# Fitting a nanobody to a DUF3806 domain

A surface that mixes exposed hydrocarbon with charged side chains poses a double problem: a binder must cover the nonpolar patches without stranding nearby charges away from water. The site considered here, on a DUF3806 domain-containing protein from Alteromonadaceae, is such a surface, largely helical and rich in acidic residues. All structures and binding changes come from computational prediction, with no laboratory measurement.

Target sequence: MTPKELEELMSDCAENAVKTAKDEFDVTLDFSKQSIANVDDLLLSFIDKYHDQALENEAVFTLCNIFGAYTGETMRRFVDNSQWIYDQSNPNAPYVLLGVGENTYAFAGICYERLVNNSETSVQEYFTKALANHQ

Starting nanobody (VHH) sequence: EVQLVESGGGLVQAGGFLRLSCELRGSIFSLFDYAWFRQAPGKEREFVAGMGRRKTYSEFVKGRFTISRDNAKSTVYLQMSSLKPEDTAIYFCARLDLFFPLTGVKSKSYWGRGTQVTVSS

Numbering runs sequentially along each chain, without an antibody scheme. Each design is built on, and compared with, the best design so far, initially the starting nanobody.

## 1. S30K+F99K

Scoring S30K+F99K suggests poorer binding. In CDR1, lysine 30 turns serine's hydrogen bond with target E24 into a salt bridge. In CDR3, however, F99 rests against target C13, F61 and T62, whereas lysine only grazes target L9, and the binder shifts. The lost aromatic packing may outweigh the new charge pair.

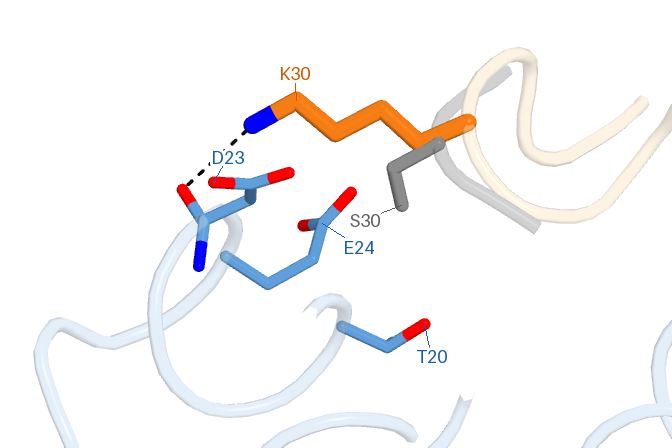
S30K near target T20, D23 and E24, with the old side chain gray, the new one orange and target residues blue. Only one of the repeated predictions is pictured each time, with dashes for its possible hydrogen bonds; the discussion ignores those that don't recur across predictions.

## 2. I28D+L102F

With I28D+L102F, predicted affinity falls sharply. The original I28 in CDR1 sits among target F46, Y50, A54 and A59, and L102 in CDR3 meets target L9 and V96. The variant cannot be placed reliably. Aspartate suits a nonpolar pocket poorly, though the bulkier phenylalanine could also be responsible.

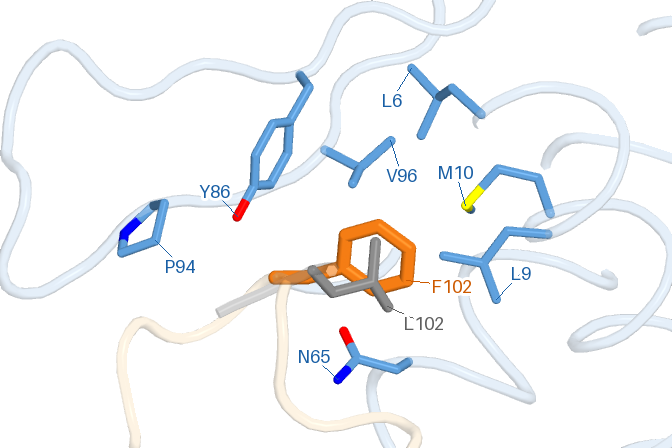
L102F near target L9, Y86 and V96.

## 3. I28L+S30N+R53Y

The I28L+S30N+R53Y design shows a large loss in predicted binding. Leucine 28 keeps only target Y50 from its pocket, asparagine 30 loses the bond to target E24, and tyrosine 53 in CDR2 trades a salt bridge with target D12 for contact with E15. The binder shifts, and no single swap can be blamed.

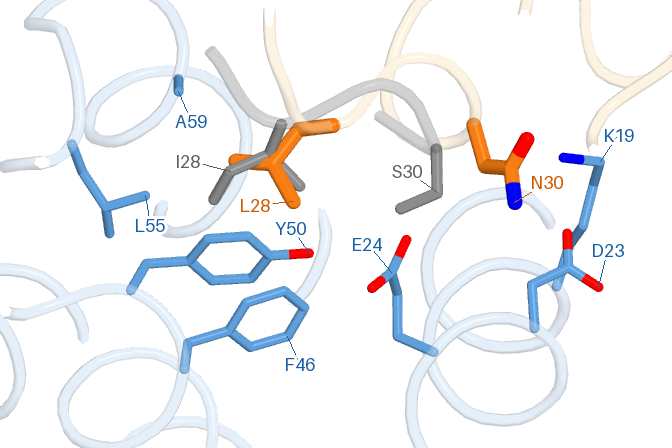
I28L and S30N near target E24, F46, Y50 and A59.

## 4. I28S+L98W

Introducing I28S+L98W greatly decreases predicted affinity. No dependable binding geometry emerges. Serine is probably too small and polar to replace isoleucine between target F46 and Y50, while tryptophan adds bulk in CDR3 where L98 only brushes target L9.

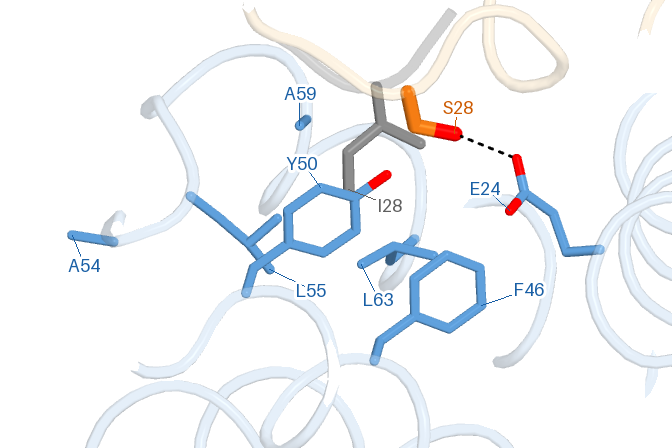
I28S near target F46, Y50, A54 and A59.

## 5. R53S

Scoring R53S suggests essentially unchanged binding, and the starting design is retained. Serine gives up the salt bridge with target D12 and finds no lasting partner. That bridge appears dispensable, perhaps because water solvates the separated charges about as well.

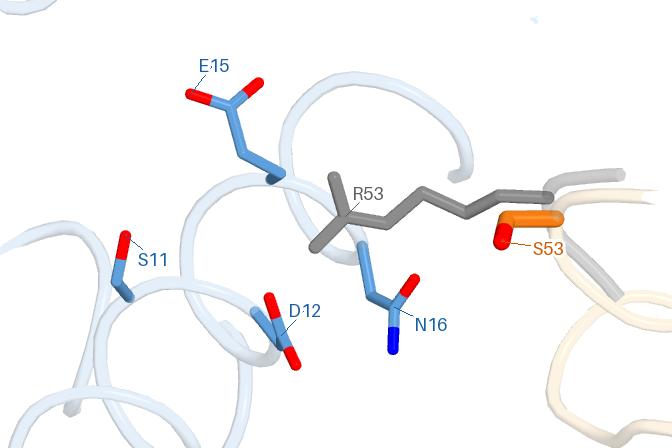
R53S near target D12, E15 and N16.

## 6. S30R+L31I+S58A

Here S30R+L31I+S58A is examined, and predicted binding is enhanced. Arginine 30 exchanges serine's bond to target E24 for a salt bridge with D23, lying along K19 and T20. Isoleucine 31 keeps leucine's contacts with target T20, A59, T62 and L63, adding I66 and a backbone hydrogen bond to N16. Position 58 stays off the interface, while the binder's L98 settles against target C13, F61 and N65.

A closer CDR1 fit is a plausible cause, although the swaps are not separated. All three are carried forward.

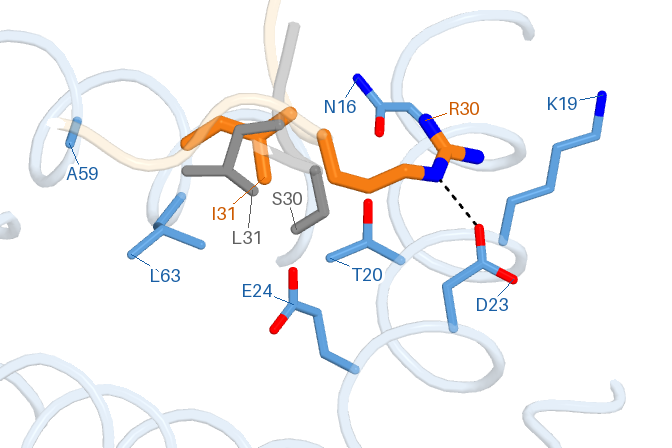
L31I and S30R near target N16, T20, D23 and L63.

## 7. D97I

With D97I, predicted affinity falls. Aspartate 97 in CDR3 lies close to target E58, and isoleucine replaces that like-charge pairing with simple contact. Yet the binder shifts, its L98 and F99 leave target F61, and its I31 leaves target I66. The aspartate may help position the loop, a benefit exceeding any repulsion.

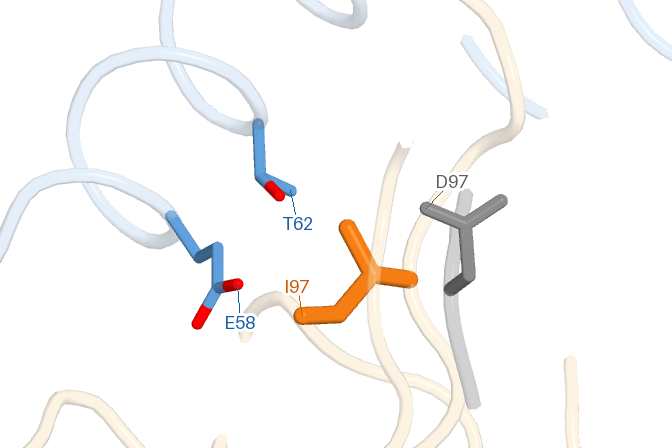
D97I near target E58 and T62.

## 8. R30S+I31L+L102V

The modelled result for R30S+I31L+L102V is a loss relative to the best design so far. Serine 30 returns to target E24, giving up the D23 salt bridge, and leucine 31 lets go of target N16, T20 and I66. L102, which now spans target M1, E5, L6, L9 and Y86, keeps only L9 once shortened to valine. Both loops thus cover less of the target.

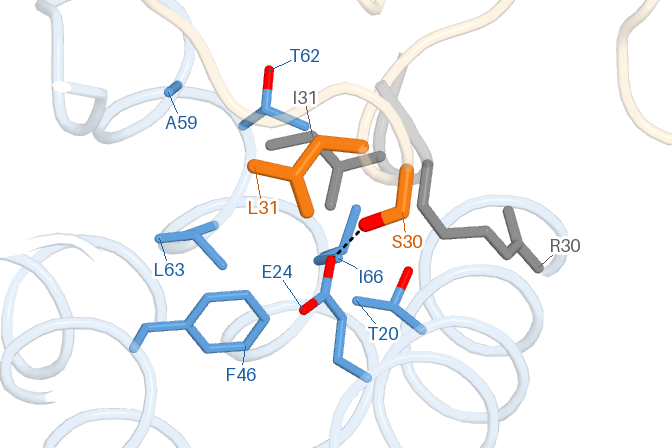
I31L and R30S near target T20, E24, L63 and I66.

## 9. L102I

Introducing L102I decreases predicted affinity. Of leucine's partners, isoleucine retains only target M1. Because the two are isomers, shape is the likely explanation: branching next to the backbone seems to reach this patch less well, as valine also hints.

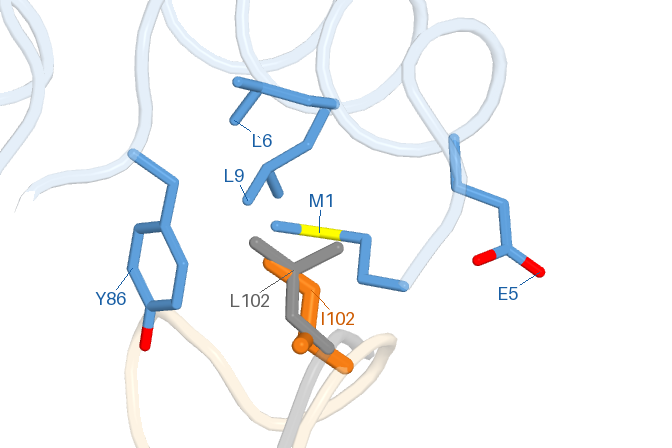
L102I near target M1, L6, L9 and Y86.

## 10. I31Q+R95K+F99M

Scoring I31Q+R95K+F99M suggests much poorer binding. The model finds no trustworthy arrangement. Glutamine brings an amide to the nonpolar seat of I31, lysine alters the CDR3 residue paired with target E56, and methionine removes a ring now nestled among target L9, F61, Y86, P94 and V96. Any of these could matter.

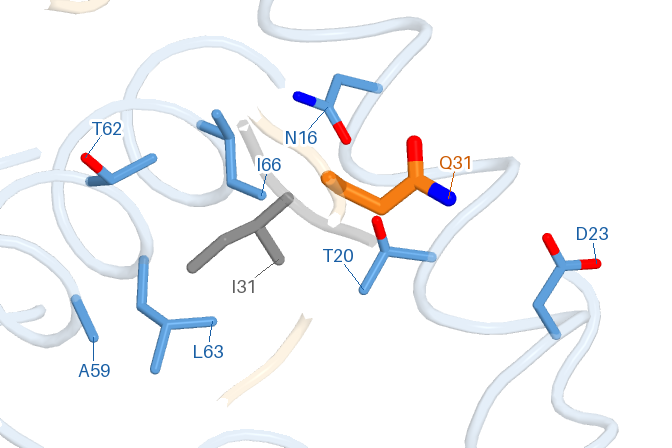
I31Q, laid onto the earlier design's pose, near target T20, L63 and I66.

## 11. I31L+F32R+L98K

Here I31L+F32R+L98K is examined, and predicted binding is greatly diminished. Its placement is too uncertain to assign contacts. Beforehand, F32 in CDR1 covers target E58, A59 and T62, and L98 covers target C13, F61 and N65. Burying charges there is probably costly even on an acidic target, and reverting position 31 may add to the loss.

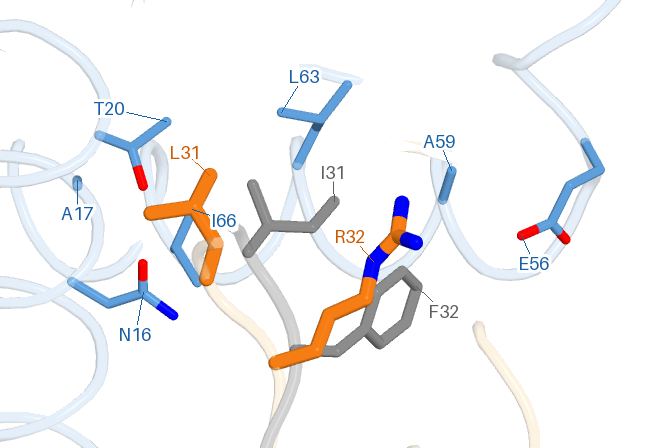
I31L and F32R, laid onto the earlier design's pose, near target E56, A59 and L63.

## 12. G26L+R95N

With G26L+R95N, predicted affinity drops steeply. Again the model cannot settle on a complex. Asparagine cannot reproduce the salt bridge from R95 to target E56, and leucine may crowd the spot where G26 in CDR1 skims target Q53, A54 and E56.

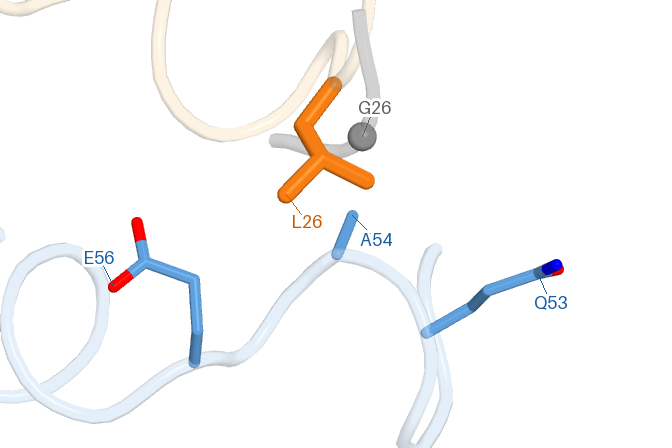
G26L, laid onto the earlier design's pose, near target Q53, A54 and E56.

## 13. G52R

The modelled result for G52R is a gain, and the swap is carried forward. Glycine in this CDR2 position has no lasting target partner, and arginine only brushes target L9. The binder's I28 regains target A59 and its R30 reaches target E24, but its L102 loses target M1, E5 and L6. These mixed changes do not clearly explain the gain.

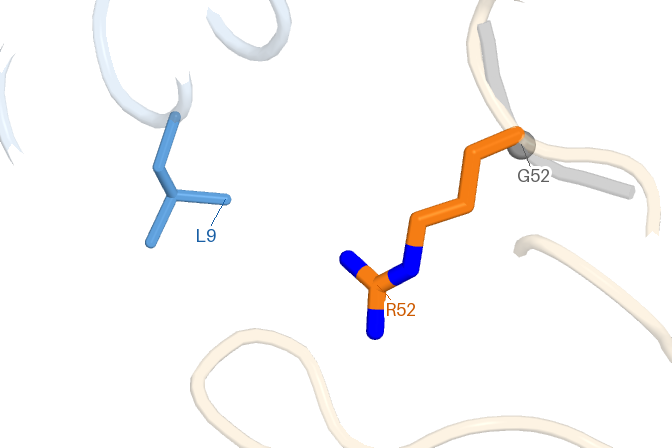
G52R near target L9.

## 14. D97G

Introducing D97G greatly decreases predicted affinity. Glycine removes the charge beside target E58 and scarcely contacts it. As with isoleucine, the binder's L98 and F99 leave target F61, and here F99 also loses target Y86. This strengthens the inference that aspartate supports the shape of CDR3.

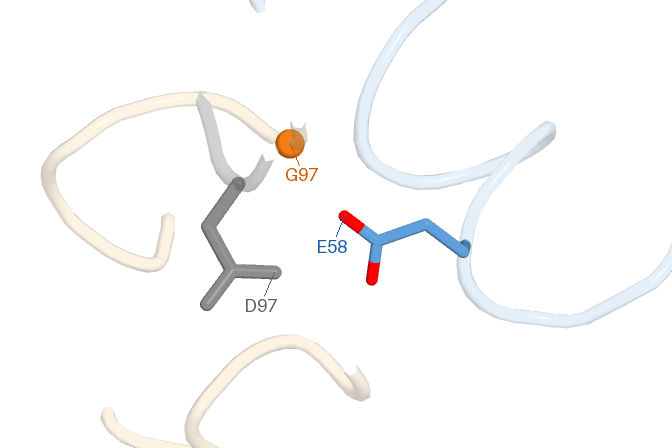
D97G near target E58.

## 15. K55T

Scoring K55T suggests about the same binding, and the swap is not kept. Neither lysine nor threonine at this CDR2 position engages the target persistently, consistent with the neutral result.

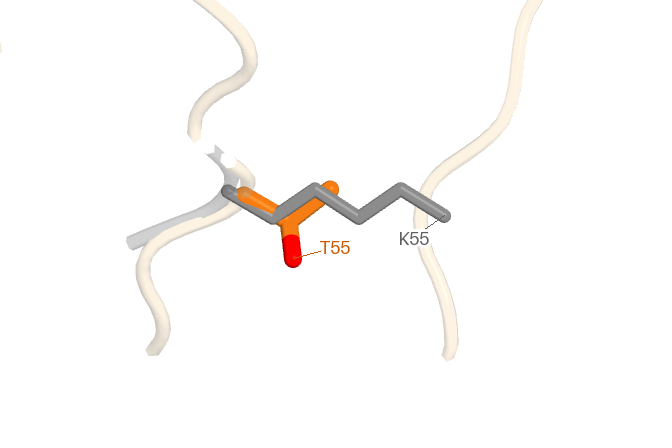
K55T, with no target residue close enough to be drawn.

## 16. L98I+V105D

Here L98I+V105D is examined, and predicted binding is enhanced. Isoleucine 98 keeps target C13, F61 and N65 and adds T62, while CDR3 position 105 stays clear of the target. The binder's P101 gains target L9, and its L102 recovers target M1 and E5. Better packing at 98 is plausible, but an indirect effect of aspartate 105 is not excluded. Both swaps are carried forward.

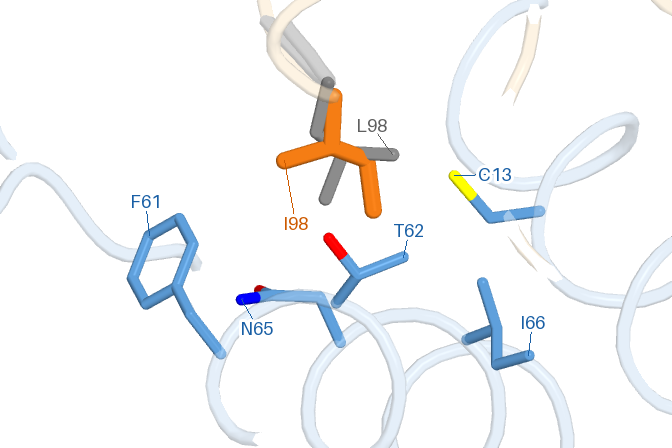
L98I near target C13, F61, T62 and N65.

## 17. I31M

With I31M, predicted affinity falls. Methionine preserves isoleucine's contacts and adds target T20, but the binder's I28 loses target A54 and A59, and its R30 loses target K19. The longer, more flexible side chain may unsettle its CDR1 neighbours.

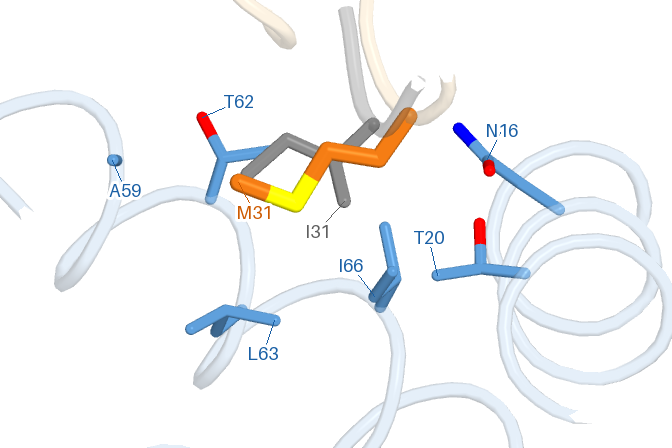
I31M near target T20, A59, L63 and I66.

## What the predictions favor

Design 16 is the best overall, carrying S30R+L31I+G52R+S58A+L98I+V105D. Its interface is modelled with confidence, and its predicted binding is far better than that of the starting nanobody.

Final sequence: EVQLVESGGGLVQAGGFLRLSCELRGSIFRIFDYAWFRQAPGKEREFVAGMRRRKTYAEFVKGRFTISRDNAKSTVYLQMSSLKPEDTAIYFCARLDIFFPLTGDKSKSYWGRGTQVTVSS

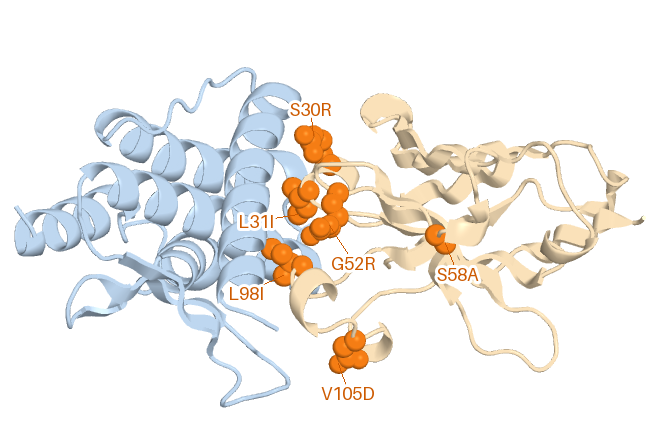
The whole final complex, with the target pale blue, the binder pale orange and side chains that differ from the start as orange spheres.

The predictions favor closely fitted nonpolar side chains on two loops. In CDR1, these are isoleucine 28 against target F46 and Y50, isoleucine 31 against target L63 and I66, and phenylalanine 32 over target A59 and T62. In CDR3, they are isoleucine 98 against target C13 and F61, phenylalanine 99 among target F61, Y86 and V96, and leucine 102 along target L6 and L9. Single swaps support the choices at 31 and 102, whereas the others rest on combined swaps.

Around this core, the favored design pairs arginine 30 with target D23 and arginine 95 with target E56. It also has arginine 52, whose benefit is unexplained, and aspartate 97, despite the neighbouring target E58. Binder positions 53 and 55 tolerate small polar replacements. The predictions argue against putting polar or charged groups into the nonpolar contacts, treating similar hydrophobic residues as interchangeable, and removing aspartate 97 merely to relieve an apparent repulsion.